# Mutating a minibinder against an Acaryochloris DUF4327 domain-containing protein

Target sequence: MTPAVLHPMGKLQRQVQSLVNSQKLKPTDSLWKVGLLFPDKWSYLKDELIDFEFSMQDPIASFLEVETWEDE

Starting binder, 85 residues: SSKVIKLLKKNKKILNRIDKILRNGEKPSESDVSTAEEAINDVDAELNILMSGGSDSSETEKIIKALEAWREIFEMLLDELKKRL

Co-folded model of the target and the binder:
């Protein structure tokens, strides 16, 4: 079984989880704060927000609850 | 770098205010919109300074990319705010 292709959002998700674990972000913070902390990833984040109908005001916890980023 | 950090801290407070309005379903005031527009102008001014300096250093390019991402986020939140006026 071929593993899923590594998605840039999966890497970003792990980086964000690390920041939450170290209390530099709160899981209740809005997703737009991720874009501010990782501006080099903003284009990917923006596209995923549109594609998955996330709001920029949705909590980071919603982003962290995604267990698999799958290309469609 | 210190100047950009101060700009980002000031503008983060404004973004947090906009975020609160949008998340709570509050009706924004004209002052809320004006404050956000001023913050975008401050980012544009800093971008103009950095771009007119002609520096090709990787540090300057990273700062420009960061400010460009900030500006776009600000505009997207401001657009949502304006829909609720």
């Amino acid at each position: 079984m071929t593993p899923a292709v590594l998605h840039p959002m999966g890497k970003l998700q792990r980086q964000v989880q690390s920041l939450v674990n170290s209390q530099k972000l709160k899981p209740t913070d809005s997703l737009w704060k991720v874009g501010l902390l990782f501006p080099d990833k903003w284009s990917y984040l923006k596209d995923e927000l549109i594609d998955f109908e996330f709001s920029m005001q949705d909590p980071i916890a919603s982003f962290l609850e995604v267990e698999t980023w799958e290309d469609e | 770098s210190s100047k950009v950090i101060k700009l980002l801290k000031k503008n983060k407070k404004i973004l947090n205010r906009i975020d609160k309005i949008l998340r709570n379903g509050e009706k924004p005031s004209e002052s809320d919109v004006s404050t956000a527009e001023e913050a975008i102008n401050d980012v544009d001014a800093e971008l103009n300074i950095l771009m007119s300096g002609g520096s090709d250093s990787s540090e300057t390019e990273k700062i420009i990319k960061a400010l460009e991402a900030w500006r776009e986020i600000f505009e997207m939140l401001l657009d949502e705010l304006k829909k609720r006026l």

Binder helix 1 lies against the target's Trp32 and loop residues Thr28, Ser30 and Gln57. Helix 3 covers a largely hydrophobic target surface including Leu36, Pro39, Trp42 and Met56, with Lys46 alongside.

Each candidate is built from, and compared with, the best design so far, called the incumbent. All structures and binding changes come from computation, not experiment.

## D19A and W70Q

D19A with W70Q: predicted binding deteriorates sharply. Binder Asp19 hydrogen-bonds to target Ser30 and Trp32, while binder Trp70 rests on target Leu36. Alanine cannot make those bonds, and glutamine offers less nonpolar surface. No reliable pose emerges, so either loss could matter.

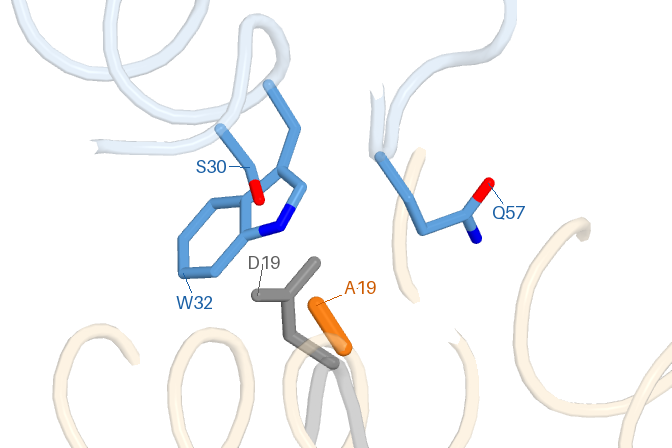
D19A overlaid on the incumbent's pose, with the old side chain gray, the new one orange, and target Ser30, Trp32 and Gln57 blue. The close-ups each come from a single predicted structure, whose polar contacts are dashed; the discussion ignores those that don't recur across predictions.

## D19T and E72K

After D19T and E72K, the binder shows a large predicted loss in affinity. Its placement is uncertain, but Glu72 originally forms a salt bridge with target Lys46, which lysine would probably repel. Threonine also removes the binder's hydrogen-bonding carboxylate at 19.

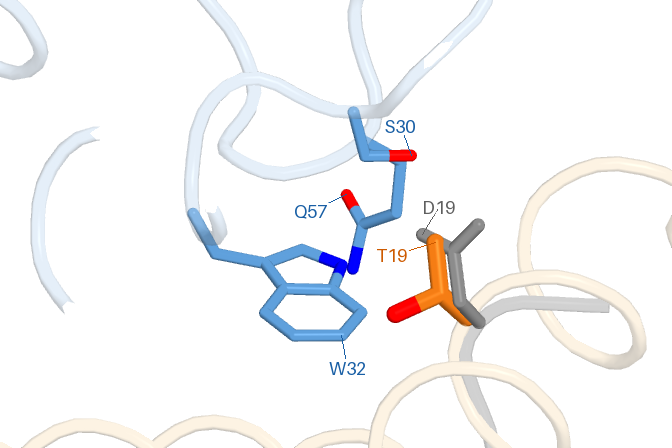
D19T overlaid on the incumbent's pose, beside target Ser30, Trp32 and Gln57.

## L15V and E72P

The L15V/E72P candidate is dropped, as it is predicted to bind worse. Valine still touches target Trp32, but proline gives up the hydrogen bond to target Trp42 and the salt bridge. Neighboring helix 3 contacts also disappear, suggesting that proline disturbs the helix.

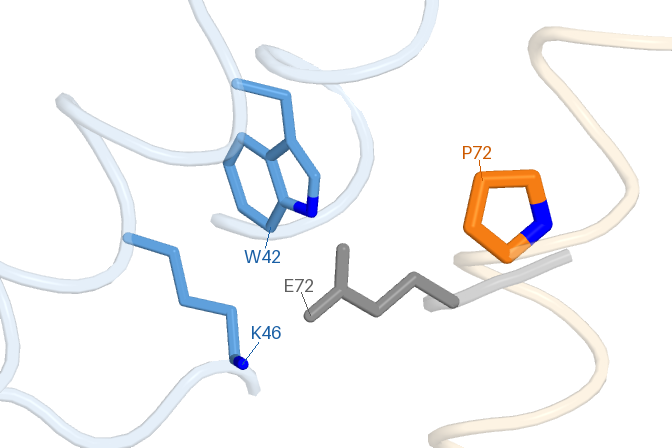
E72P beside target Trp42 and Lys46.

## N16L and L77P

N16L with L77P: modelled binding falls steeply, leaving no trustworthy pose. Binder Asn16 only grazes the target, whereas Leu77 sits against target Trp32, Met56 and Gln57. Proline plausibly costs both that packing and a helical backbone hydrogen bond.

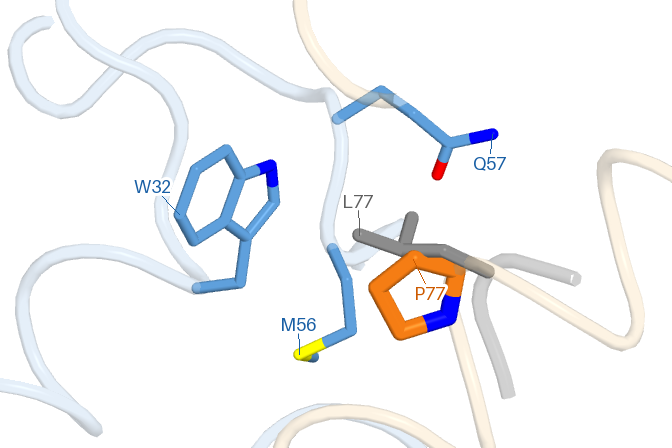
L77P beside target Trp32, Met56 and Gln57.

## L22I and R23E

After L22I and R23E, the binder is expected to lose affinity. Isoleucine preserves contact with target Gln57, but glutamate loses arginine's hydrogen bonds to target Ser30 and the Thr28 backbone. A new bond from binder Asp19 to target Gln57 apparently cannot compensate.

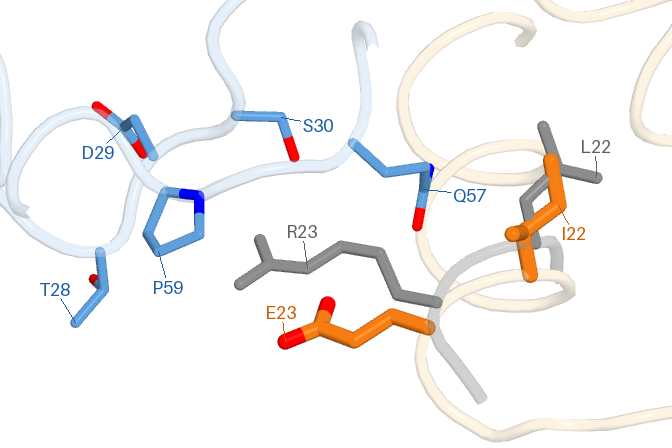
R23E and L22I beside target Thr28, Ser30 and Gln57.

## N16W and L77Y

The N16W/L77Y candidate is discarded, with far weaker predicted binding. Both mutations add bulky rings near target Trp32, at one peripheral and one packed position. Crowding is plausible, though there is no dependable structure to confirm it.

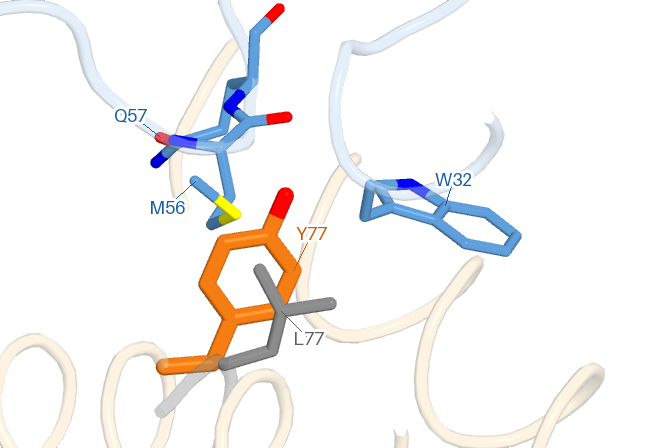
L77Y beside target Trp32, Met56 and Gln57.

## N16W and I73Q

N16W with I73Q: computed binding deteriorates greatly, and the pose is unresolved. Binder Ile73 nestles among target Gly35, Leu36, Trp42 and Met56. A polar amide probably suits that greasy patch poorly, although the tryptophan may also contribute.

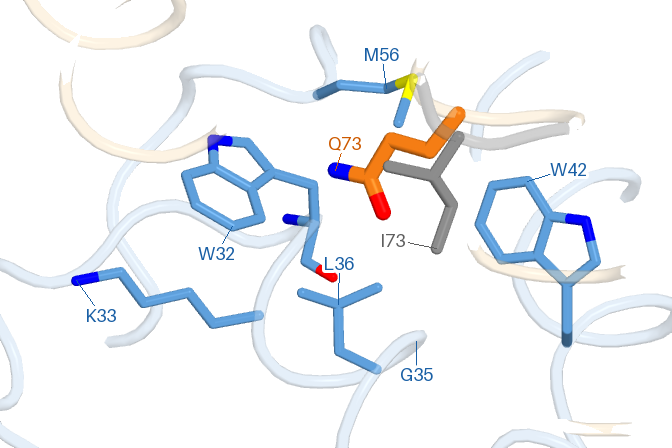
I73Q overlaid on the incumbent's pose, beside target Gly35, Leu36, Trp42 and Met56.

## D19E and E72I

After D19E and E72I, predicted affinity drops heavily, with no convincing placement. Glutamate keeps the charge at binder position 19 but may overshoot target Ser30 and Trp32. Isoleucine cannot reproduce the polar bonds to target Trp42 and Lys46.

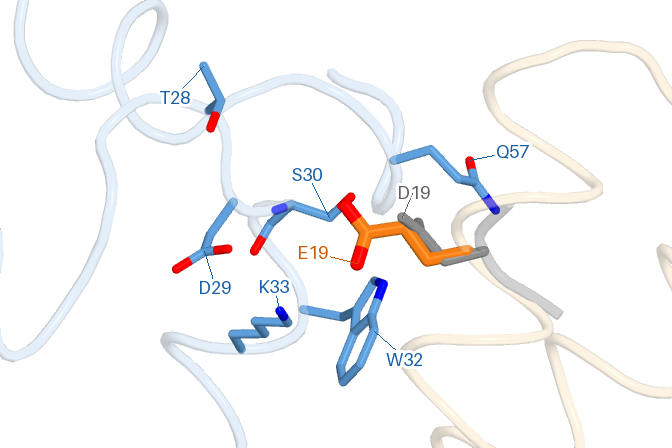
D19E overlaid on the incumbent's pose, beside target Ser30, Trp32 and Lys33.

## D19H and I73Y

The D19H/I73Y candidate is dropped for much poorer modelled binding. Its geometry is uncertain, but histidine may disrupt the bonds to target Ser30 and Trp32, and tyrosine may not fit where isoleucine meets target Gly35.

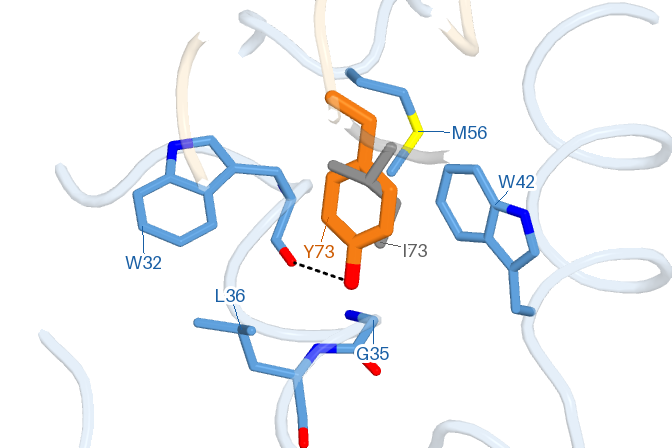
I73Y beside target Gly35, Leu36, Trp42 and Met56.

## E72D and L77M

E72D with L77M: predicted binding improves, and both mutations enter the incumbent. Binder Asp72 retains the hydrogen bond to target Trp42 and the salt bridge to Lys46, perhaps with less flexibility to lose on binding. Binder Met77 stays against target Trp32 and Met56 but leaves Gln57. With no contacts added, the source of the gain is unclear.

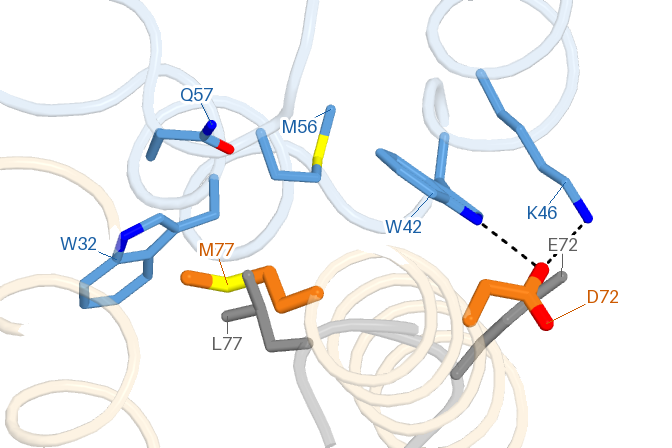
E72D and L77M beside target Trp32, Trp42, Lys46 and Met56.

## K9A and M76I

After K9A and M76I, the binder shows a predicted gain in affinity, so both carry forward. Binder position 9 makes no lasting target contact with either residue, though alanine may stabilize its helix. Isoleucine keeps methionine's packing against target Trp42 and Lys46 but loses Met56. The contacts do not explain this result.

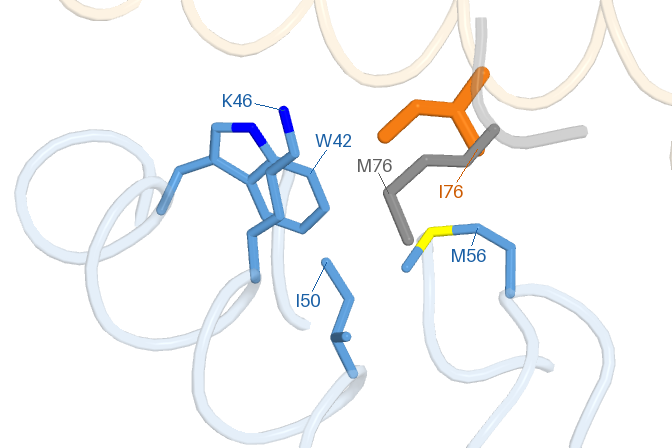
M76I beside target Trp42, Lys46, Ile50 and Met56.

## D72E and I73F

The D72E/I73F candidate is rejected, with far worse predicted binding and no settled pose. Glutamate at binder position 72 reaches target Trp42 and Lys46 in the starting design, so suspicion falls more on phenylalanine crowding target Gly35 and Leu36. Neither mutation is tested alone.

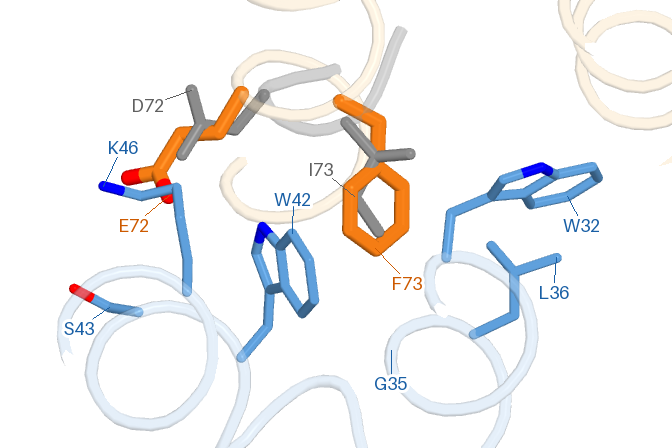
I73F and D72E beside target Gly35, Leu36, Trp42 and Lys46.

## R23E and I76V

R23E with I76V: computed binding worsens severely, and the complex is poorly defined. Glutamate cannot donate arginine's hydrogen bond to the target's Thr28 backbone, while the shorter valine may fall short of target Trp42 and Lys46.

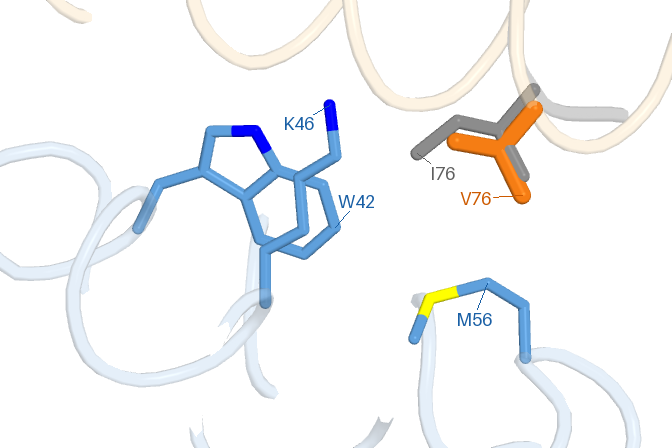
I76V beside target Trp42, Lys46 and Met56.

## W70R and I76M

After W70R and I76M, affinity is expected to rise, making this the incumbent. Arginine takes over tryptophan's contact with target Leu36, plausibly through its aliphatic stem. The restored methionine keeps target Trp42 and exchanges Lys46 for Met56.

Elsewhere, binder Arg23 gains a hydrogen bond to the target's Gln57 backbone, binder Asp72 adds packing against target Lys46, and binder Ile73 trades target Leu36 for Trp32. The benefit may come from this wider adjustment.

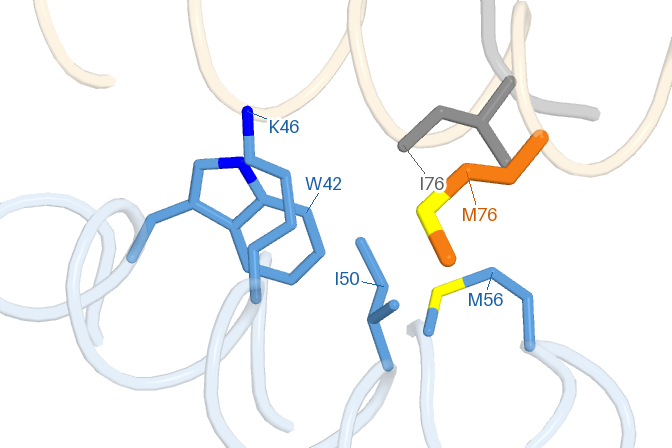
I76M beside target Trp42, Lys46, Ile50 and Met56.

## K65R and I73T

The K65R/I73T candidate is set aside, as it is predicted to bind far worse. Arginine keeps lysine's contact with target Pro39 and adds Asp40. Threonine, however, touches only target Trp32, abandoning Gly35, Trp42 and Met56. That lost hydrophobic packing probably dominates.

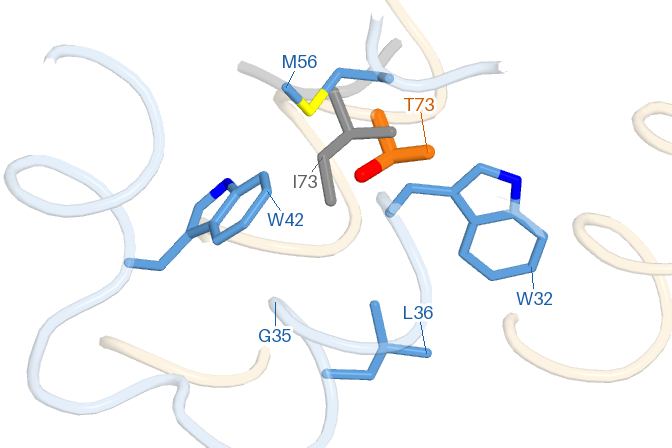
I73T beside target Trp32, Gly35, Trp42 and Met56.

## D19M and I73V

D19M with I73V: modelled binding declines steeply, without a credible pose. Methionine cannot replace aspartate's hydrogen bonds to target Ser30 and Trp32, and valine may underfill the patch around target Trp42 and Met56.

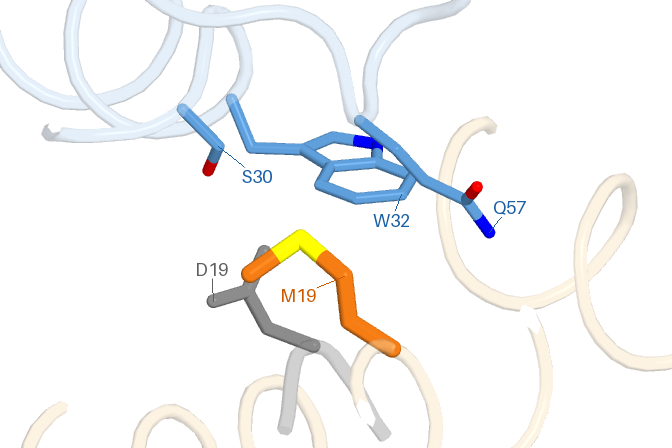
D19M beside target Ser30, Trp32 and Gln57.

## L15M and M77W

After L15M and M77W, the binder shows a large computed loss in affinity. Yet binder Met15 retains target Trp32 and Leu36, binder Trp77 adds target Trp32 to Met56, and binder Met76 gains target Lys46. These contacts leave the loss unexplained, though the bulky indole might introduce strain.

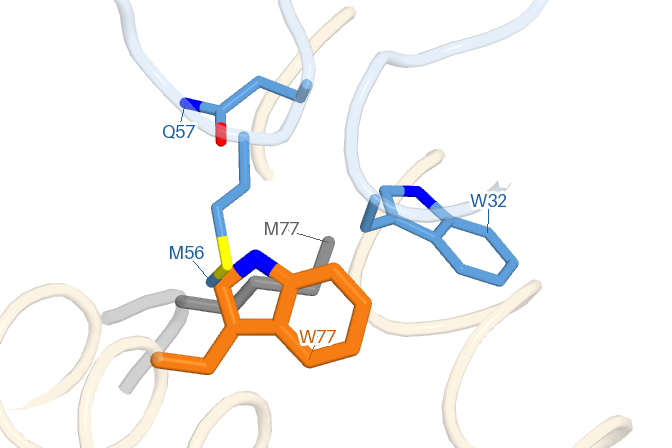
M77W beside target Trp32, Met56 and Gln57.

## R23Y and M77F

The R23Y/M77F candidate is dropped, with much weaker predicted binding and an uncertain pose. Tyrosine is unlikely to reproduce arginine's bonds to target Thr28, Ser30 and Gln57, and rigid phenylalanine may fit target Met56 less readily than methionine does.

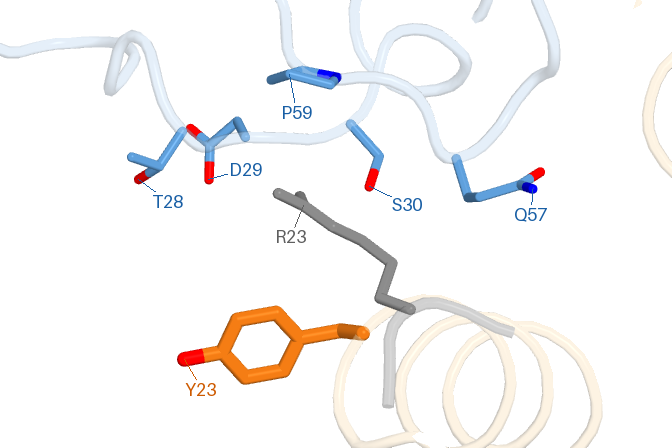
R23Y overlaid on the incumbent's pose, beside target Thr28, Ser30 and Gln57.

## The resulting design

The best design carries K9A, W70R, E72D and L77M, with position 76 back at methionine. It is predicted to bind far better than the start, through a confidently modelled interface.

Final sequence: SSKVIKLLAKNKKILNRIDKILRNGEKPSESDVSTAEEAINDVDAELNILMSGGSDSSETEKIIKALEARRDIFEMMLDELKKRL

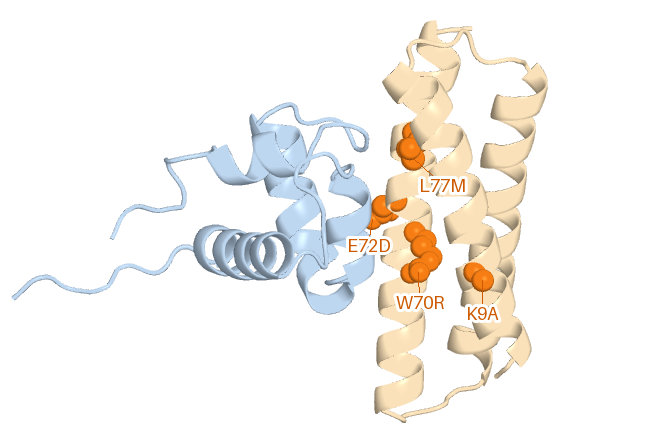
The final complex, with the target pale blue, the binder pale orange, and side chains that differ from the start as orange spheres.

## What this target wants

On binder helix 1, the predictions favor Asp19 and Arg23 for hydrogen bonding around target Ser30, supported by leucines at 15 and 22. On helix 3, they favor a short acid at 72 for target Trp42 and Lys46, isoleucine at 73 for the hydrophobic patch, and flexible methionine at 77. Binder position 76 accommodates methionine or isoleucine, and 70 need not be aromatic.

Because the mutations come in pairs, individual preferences remain inferences. Still, the predictions argue against replacing binder Asp19, Arg23 or Ile73, removing the negative charge at 72, putting proline in helix 3, or placing an aromatic ring at 77.